# Nanobody side-chain swaps against ribonuclease P protein

The target was the protein component of ribonuclease P from Bacteroidota.

Target sequence: MERPLSAVPDQQFPKRERLTSKKKIEELFKKGSSVYLYPFRLQYLPGPPADDARPEVLFSVSKRYFKRAVDRNLIRRRLREAYRTSRAELLGGVPPAKLPACVAFVYTAKEPLAFDLLKKKLILVWQRMLLQEEPPKSSSK

Starting nanobody, numbered sequentially along the chain: EVQLVESGGGLVQAGGSLRLSCVASGITLEDTLTAWYRQPPGNERDWVATIAGRRTYYADSVKGRFTVSRDNAKNTLYLQMNSLEPEDTATYYCWDLKHLIWGQGTLVTVSS

Predicted structure:
């Protein structure tokens, strides 16, 4: 039995969960925090999310590694499905205030990966984000 | 091969205390986000408490009464439940985000 924290009645990825604002995307990549776990770099801004305890999400696939748009769109569709089918678990178990406001899943592999592996790694990189400690003060990195 | 096994449930009088345990195998709890959930009779499963690294989080209904903790040497998650109320009656489940697995549950009954 699965535990839904924030039940969404459909299996769609609704428009309000899609990160589309050019200004927010620029802020995310310029000022956001990141964690890495192959095949993902997860870029995020702190929360809370604006609506219904749900982050805005973007899936990015590089033209450098995938020249054809059909190949990039297939990978994005698989990433979206992996997120959508894990969403209840990813958002559950923490207060909404501890979820990010927005997130980009940046796909860094040079080849398509199997769906089950994508879903497993997506969950793991999300967990790494949630486990991340406040960064040290810094002068030297 | 990943398993979560809850124990420590039972019948307790209102105002009493119980400590639940969740022993993990096949994973290292220190490296995961783990949580307690509960399912009251005839109701949906509700989030209770989470431990993620050194941080803990609690549902408003249990804050101040319940404490989640982890013993890394025993790879065991605990839920200390104090000042129990009849509304806390439920099957309590241990949950792991990394593998999306649940334990079998342990029943807590709080009598008035």
């Amino acid at each position: 039995m699965e535990r839904p924290l924030s039940a969404v009645p459909d299996q769609q990825f609704p428009k309000r969960e899609r990160l589309t604002s050019k200004k927010k995307i620029e802020e995310l990549f310029k000022k956001g925090s990141s964690v890495y776990l192959y095949p993902f770099r997860l870029q995020y801004l702190p929360g809370p999310p604006a609506d219904d305890a749900r982050p805005e999400v973007l899936f990015s696939v590089s033209k450098r590694y995938f020249k054809r748009a059909v190949d990039r769109n297939l990978i994005r569709r698989r990433l979206r499905e992996a997120y959508r089918t894990s969403r209840a678990e990813l958002l559950g178990g923490v207060p909404p205030a501890k979820l990010p406001a927005c997130v980009a899943f940046v796909y860094t592999a040079k080849e398509p990966l199997a769906f089950d592996l994508l879903k497993k790694k997506l969950i793991l990189v999300w967990q790494r984000m949630l486990l991340q400690e406040e960064p040290p003060k810094s002068s030297s990195k | 091969e990943v398993q979560l096994v809850e124990s420590g449930g039972g019948l307790v009088q209102a105002g009493g205390s119980l400590r639940l345990s969740c022993v993990a195998s096949g994973i290292t709890l220190e490296d995961t986000l783990t949580a307690w959930y509960r399912q009251p009779p005839g109701n949906e499963r509700d989030w209770v408490a989470t431990i993620a690294g050194r941080r803990t989080y609690y549902a408003d209904s249990v804050k101040g009464r319940f404490t989640v903790s982890r013993d890394n040497a025993k790879n065991t998650l605990y839920l200390q439940m104090n000042s129990l109320e009849p509304e806390d009656t439920a099957t309590y489940y241990c949950w792991d985000l990394k593998h999306l697995i649940w334990g079998q549950g342990t029943l807590v009954t709080v009598s008035s």

All structures were predicted, and each verdict on whether a swap strengthened, weakened or preserved binding came from computation rather than measurement.

## T to R at position 32, R to M at position 55

The binder's T32, in CDR1, grazed target Q127 and L131. Its R55, in CDR2, hydrogen-bonded to the backbone of target L130 and Q132.

This candidate ranked far lower than the starting design, which remained the incumbent, or best design so far. No reliable binding arrangement emerged. Methionine's side chain cannot donate hydrogen bonds as arginine's does, a plausible cause, although the new charge at 32 could have contributed.

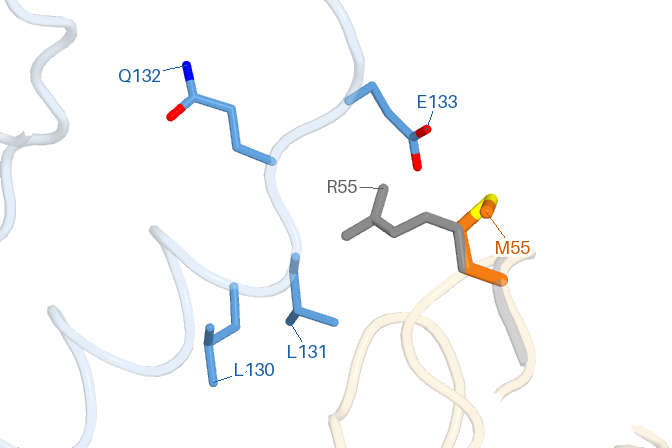
R to M at 55 is overlaid on the starting pose near target L130, Q132 and E133, with the old side chain gray, the new one orange and target residues blue. These views use one predicted model apiece and draw its polar contacts as dashes; the text goes by what most predictions agree on, which may be fewer bonds.

## T to F at position 32, G to M at position 53

Both binder residues lay at the fringe of the interface: T32 beside target Q127 and L131, and G53, in CDR2, just reaching L131.

The predicted effect was strongly negative, and the candidate could not be placed with confidence. Glycine permits tight spacing and backbone angles that other residues resist, so methionine may have distorted CDR2. The bulky F32 was also a suspect.

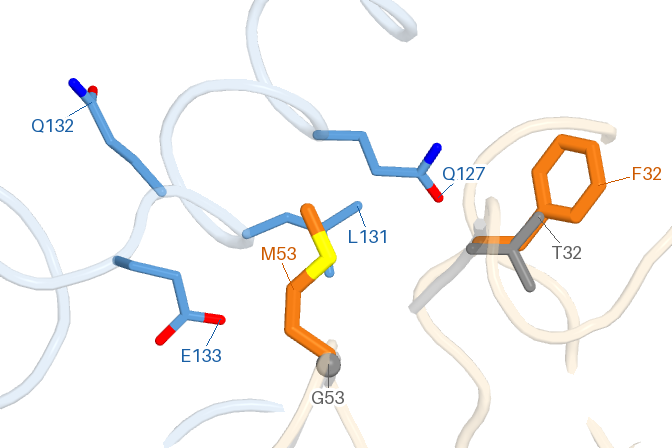
G to M at 53 and T to F at 32 are overlaid on the starting pose near target Q127, L131 and E133.

## D to K at position 31, R to V at position 55

The binder's D31, in CDR1, brushed target Q127 and L131, while R55 bonded to the backbone of target L130 and Q132.

The modelled interface deteriorated sharply, leaving no trustworthy pose. Valine, like methionine, offers no side-chain hydrogen bonds, which pointed again to position 55, though the charge reversal at 31 was not tested alone.

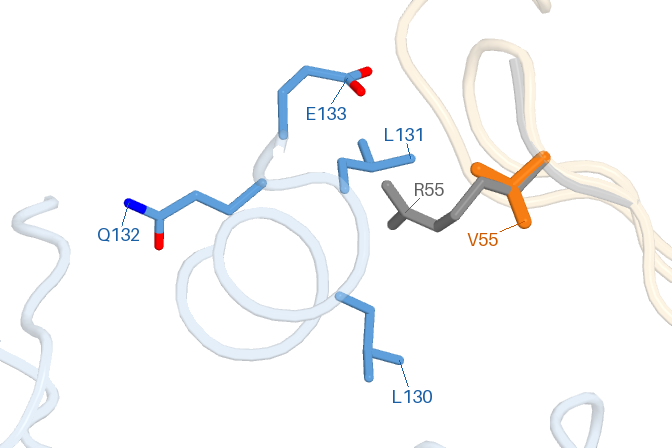
R to V at 55 is superimposed on the starting pose beside target L130, L131, Q132 and E133.

## D to Y at position 31, G to A at position 53

The binder's D31 and G53 both made slight contact with target L131, and D31 also reached Q127.

The candidate ranked far below the incumbent, with no dependable placement. Such faint contacts did not explain the result. Perhaps even a methyl group at 53 disturbed the loop, or CDR1 needed its aspartate.

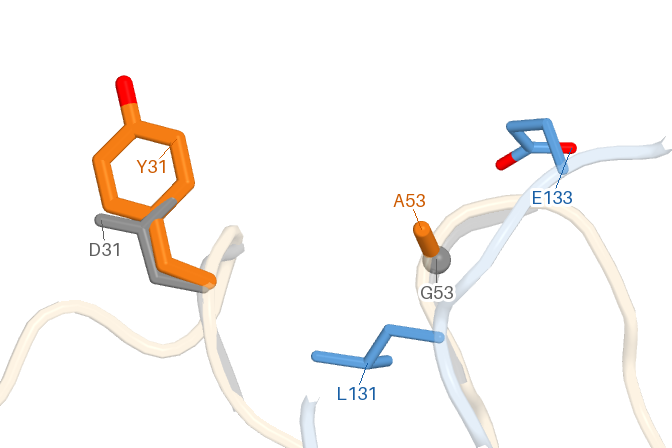
D to Y at 31 and G to A at 53 are overlaid on the starting pose near target L131 and E133.

## K to S at position 98, L to G at position 100

In CDR3, the binder's K98 rested against target L124, and L100 against target E89 and I123.

The modelled interface improved, and this candidate became the incumbent. S98 lightly touched target I123, L124 and Q127, while G100 had no lasting contact. Reduced packing did not account for the gain. One possibility was that removing a long, charged lysine from beside a hydrophobic residue outweighed the loss of leucine.

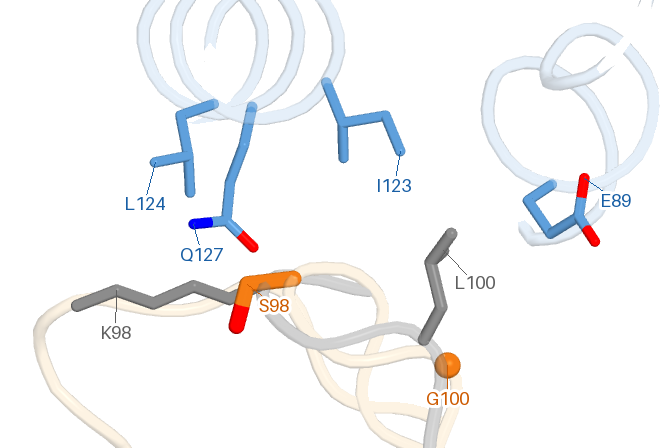
K to S at 98 and L to G at 100 are shown with target E89, I123, L124 and Q127.

## R to K at position 54, R to N at position 55

The binder's R54 lay against target E133 and formed a salt bridge with it. Its neighbour R55 supplied the hydrogen bonds to target L130 and Q132.

The candidate ranked higher, so both swaps were carried forward. K54 only skimmed E133 in this model, but N55 kept the backbone bonds and also contacted target E134. Asparagine's short amide may have done arginine's job with less flexibility to give up on binding, although the two swaps could not be credited separately.

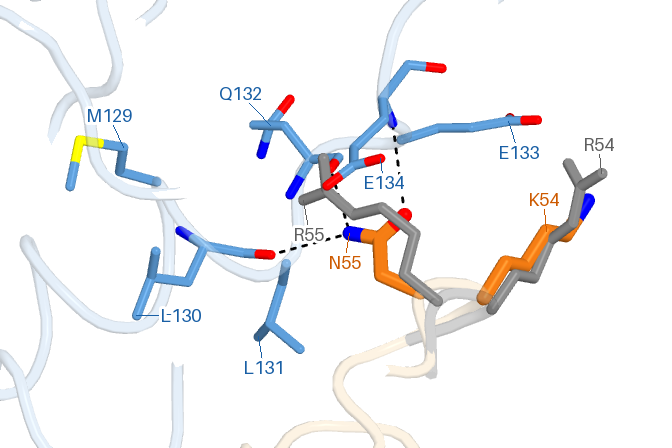
R to N at 55 and R to K at 54 appear beside the target stretch from M129 to E134.

## L to R at position 97, S to Y at position 98

The binder's L97, in CDR3, nestled among target E89, I123 and Q127. S98 made glancing contact with target I123, L124 and Q127.

Here the predicted effect was heavily negative, and no convincing complex formed. Although target E89 might seem to invite arginine, the site probably suited a compact hydrophobic group better. Tyrosine at 98 may have added crowding.

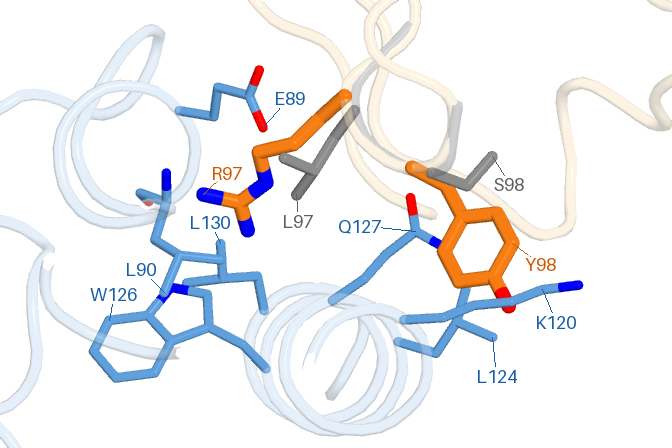
L to R at 97 and S to Y at 98 are overlaid on the earlier pose near target E89, I123's neighbour L124, Q127 and L130.

## Y to W at position 57, S to K at position 98

The binder's Y57, in CDR2, lay against the target's P95 and K98 and hydrogen-bonded to its E134. The binder's S98 sat lightly against target I123, L124 and Q127.

The ranking was essentially unchanged, and the incumbent stayed. W57 kept tyrosine's contacts and added target V94 and L130, while the restored binder K98 leaned on target L124 again. A benefit from the larger ring may have been cancelled by lysine's return, or both swaps may have been neutral.

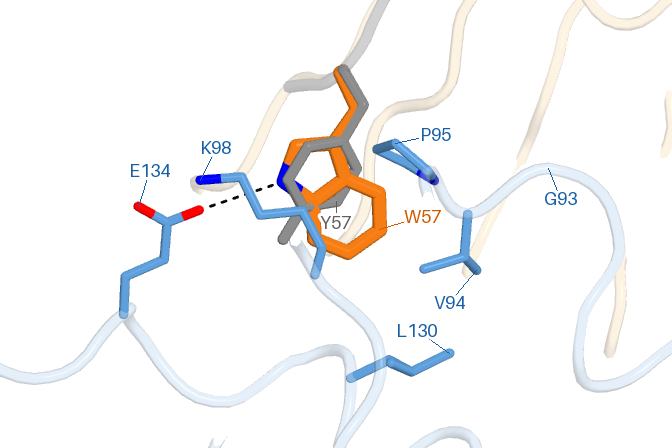
Y to W at 57 is shown with target V94, P95, K98, L130 and E134.

## T to S at position 32, L to F at position 97

The binder's T32 grazed target Q127 and L131, and L97 filled the space by target E89, I123 and Q127.

This pair ranked much lower and gave no credible pose. Phenylalanine preserved hydrophobicity, but its flat, rigid ring may not have fitted where leucine's branched chain did. An effect of shrinking residue 32 could not be excluded.

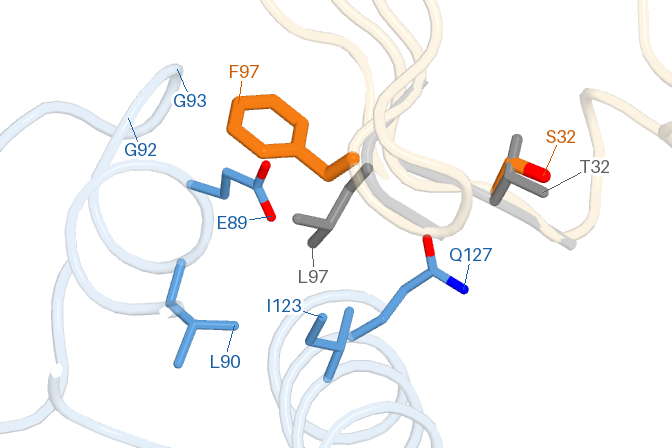
L to F at 97 and T to S at 32 are superimposed on the earlier pose near target E89, L90, I123 and Q127.

## N to I at position 55, Y to L at position 57

The binder's N55 bonded to the backbone of target L130 and Q132 and touched E134. Y57 contacted the target's P95 and K98 and also bonded to E134.

The modelled interface deteriorated severely, and the binder's placement became uncertain. Both swaps removed hydrogen-bonding groups, and leucine also gave up the aromatic face against the target's proline. Either loss might have been enough.

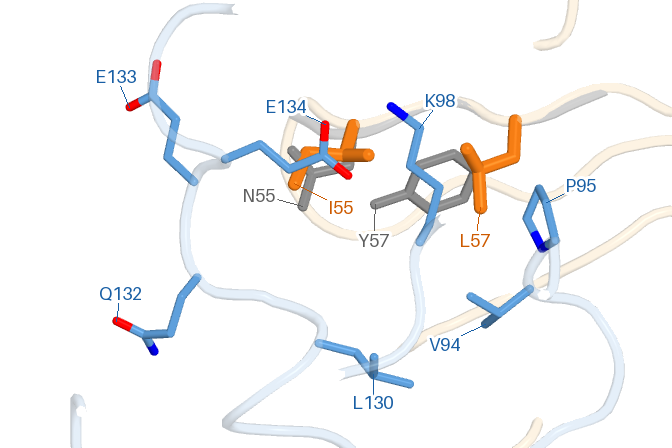
N to I at 55 and Y to L at 57 are overlaid on the earlier pose near target P95, K98, L130, Q132 and E134.

## Y to W at position 57, G to L at position 100

The binder's Y57 met the target's P95, K98 and E134, whereas G100 had no persistent partner.

The predicted effect was positive, making this candidate the incumbent. W57 spanned the target's V94, P95, K98 and L130, though without the bond to E134, and L100 regained target E89 and I123. Broader nonpolar packing at both sites was the likely benefit. Leucine's return also suggested that the earlier CDR3 gain had come from serine at 98, although no candidate isolated it.

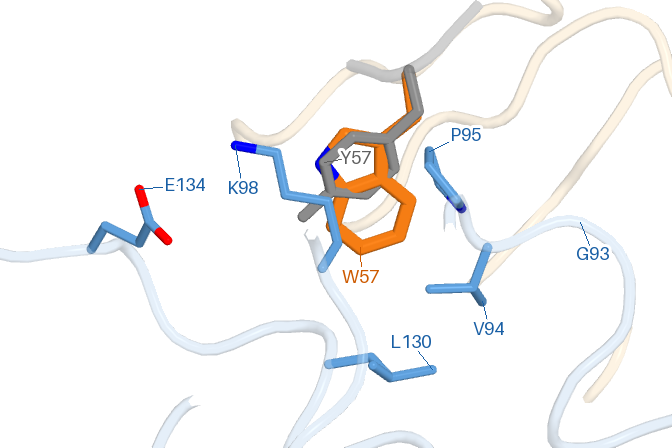
Y to W at 57 appears against target V94, P95, K98 and L130, with G93 and E134 also drawn.

## G to L at position 53, N to G at position 55

The binder's G53 just reached target L131, and N55 held the backbone of target L130 and Q132.

The candidate ranked far lower. Neither new residue kept a stable contact, the binder shifted, and its W57 lost target L130. Removing the amide while adding bulk at 53 probably unseated CDR2.

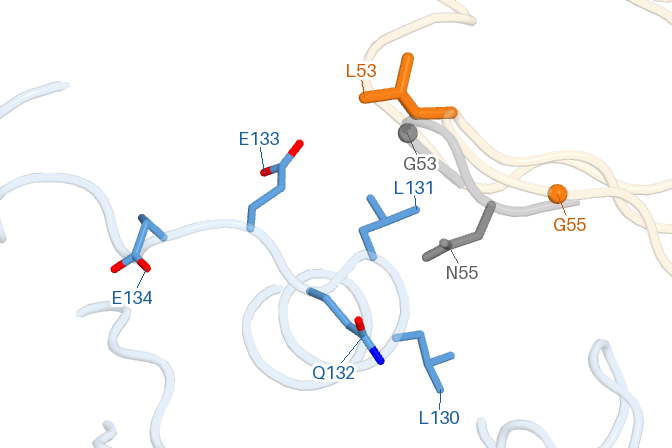
N to G at 55 and G to L at 53 are shown beside the target stretch from L130 to E134.

## T to G at position 32, T to Y at position 50

The binder's T32 brushed target Q127 and L131. T50, in CDR2, hydrogen-bonded to the backbone of target G93.

A large deterioration of the modelled interface followed, with no reliable pose. Tyrosine also has a hydroxyl, but carries it much farther out, so it probably could not reproduce threonine's close bond. Glycine may also have loosened CDR1.

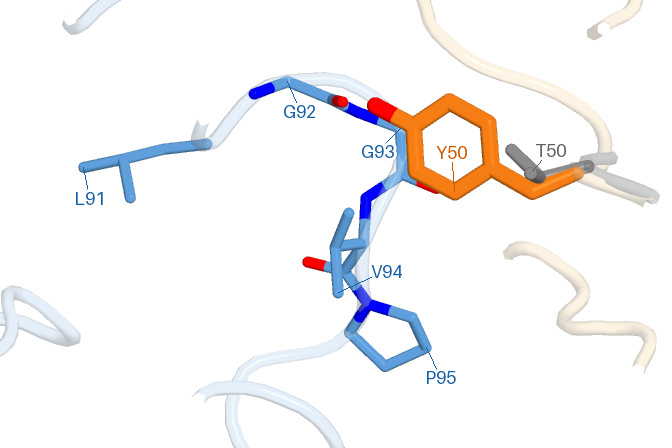
T to Y at 50 is overlaid on the earlier pose beside the target stretch from L91 to P95.

## T to L at position 32, K to R at position 54

The binder's T32 lightly touched target Q127 and L131. In this incumbent, K54 lay against target E133 and formed a salt bridge with it.

The predicted effect was neutral, so neither swap was kept. L32 made the same faint contacts, and R54 retained the salt bridge. Position 32 apparently did not require threonine, and either basic residue could serve at 54.

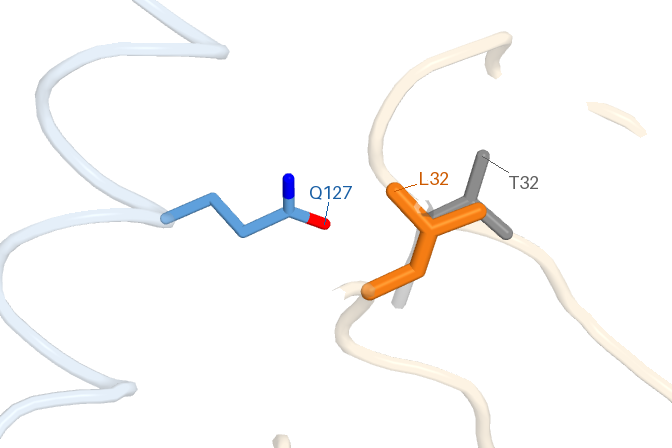
T to L at 32 is shown beside target Q127.

## G to Q at position 53, K to G at position 54

The binder's G53 skimmed target L131, next to the salt bridge between binder K54 and target E133.

This candidate ranked far below the incumbent. Q53 gained packing against L131 and E133, but G54 only grazed E133. Binder N55 lost its bonds to target L130 and Q132, and W57 lost L130. The new contacts seemed a poor exchange for the salt bridge and the loop's alignment.

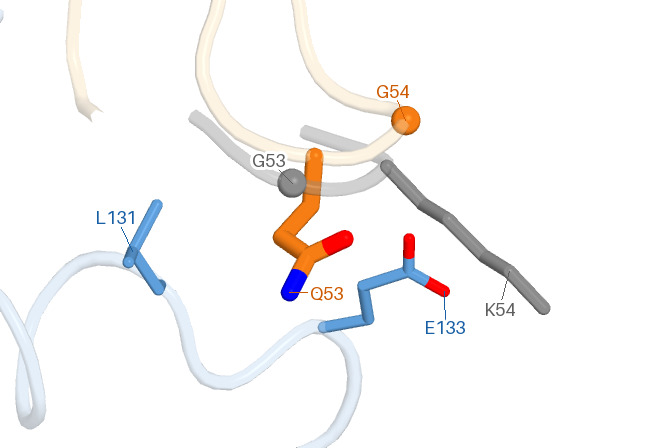
G to Q at 53 and K to G at 54 appear with target L131 and E133.

## A to T at position 52, K to R at position 54

The binder's A52, in CDR2, made slight contact with target L130 and L131, while K54 paired with target E133.

The modelled interface deteriorated. T52 kept the slight contacts, but the pose moved and R54 had no steady partner. Binder L33 lost its packing against target L130, and N55 lost its backbone bonds. Since arginine at 54 had been tolerated before, the larger, branched threonine was the likelier cause.

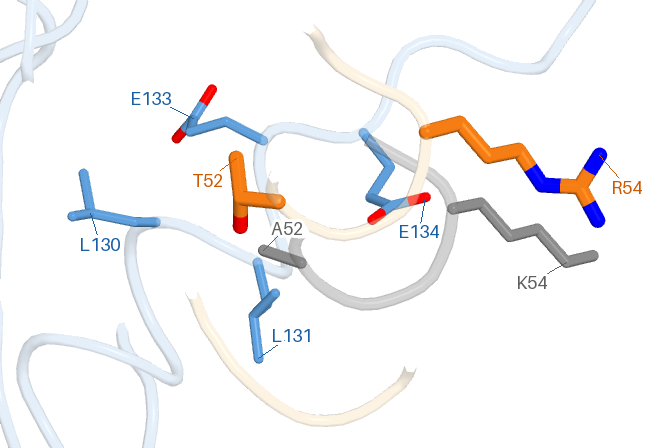
K to R at 54 and A to T at 52 are shown with target L130, L131, E133 and E134.

## L to Y at position 97, L to S at position 100

The binder's L97 and L100 both rested against target E89 and I123, with L97 also reaching Q127.

The candidate ranked lower. Y97 kept leucine's contacts, added target L90 and L130, and hydrogen-bonded to the backbone of E89 and L90. However, S100 had no lasting contact, and binder W95 traded target E89 for G92. The extra bonds apparently did not repay the lost and rearranged packing.

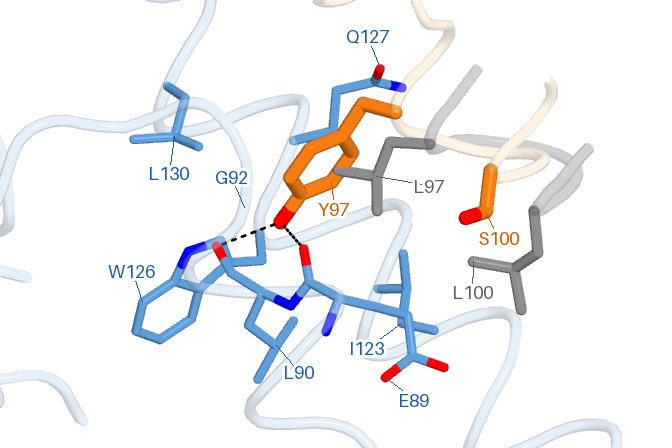
L to Y at 97 and L to S at 100 appear with target E89, L90, G92, I123, Q127 and L130.

## A to G at position 52, W to F at position 57

The binder's A52 brushed target L130 and L131, and W57 covered the target's V94, P95, K98 and L130.

The predicted effect was strongly negative. G52 grazed only L131, and F57 retained just P95 and K98. Binder W47 picked up target V94, but N55 lost its bond to L130. Together, the smaller side chains probably left CDR2 poorly supported around target L130.

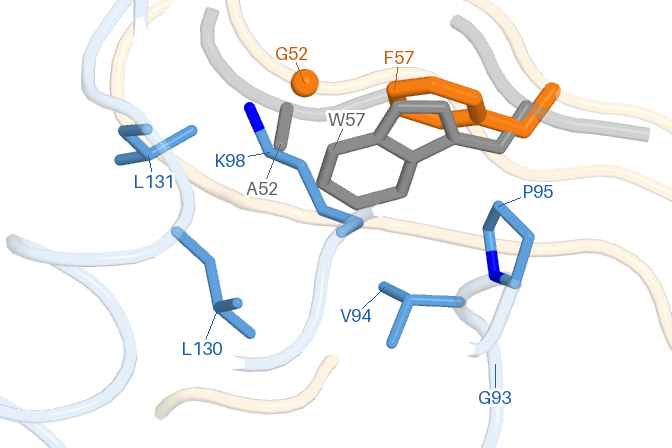
W to F at 57 and A to G at 52 are shown with target V94, P95, K98, L130 and L131.

## The final design

The overall best came from pairing Y to W at position 57 with the return of leucine at 100. It also carried R to K at position 54, R to N at position 55 and K to S at position 98. It ranked far higher than the starting design, and its interface was predicted with confidence.

Final sequence: EVQLVESGGGLVQAGGSLRLSCVASGITLEDTLTAWYRQPPGNERDWVATIAGKNTWYADSVKGRFTVSRDNAKNTLYLQMNSLEPEDTATYYCWDLSHLIWGQGTLVTVSS

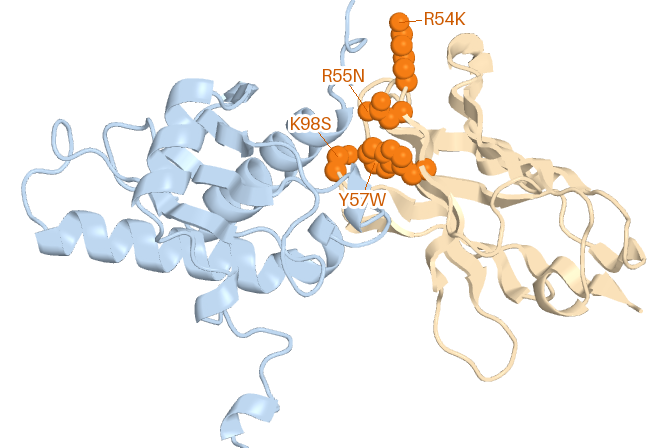
The whole final complex shows the target in pale blue, the binder in pale orange and side chains differing from the start as orange spheres.

## What this target wants from a binder

The predictions favored hydrogen bonds to the target's backbone, supported by well-fitted hydrophobic packing. Binder Y37, W47 and T50 bonded to target G93, the backbone of binder L33 bonded to target Q127, and N55 held target L130 and Q132. Position 55 appeared to need a hydrogen-bond donor, and position 54 a lysine or arginine facing target E133.

For packing, the favored design placed tryptophan at 57 across target V94, P95, K98 and L130, and leucine at 33 against target Q127 and L130. Leucines at 97 and 100 covered target E89 and I123, assisted by W95 at E89, with a small serine at 98.

The predictions argued against replacing binder G53 or A52, putting nonpolar residues or glycine at 55, shrinking the ring at 57, and placing bulky or charged groups at 97 or tyrosine at 50. Because every swap came in a pair, these cautions remained inferences. Additional contacts were not favored when they came with the loss of established ones.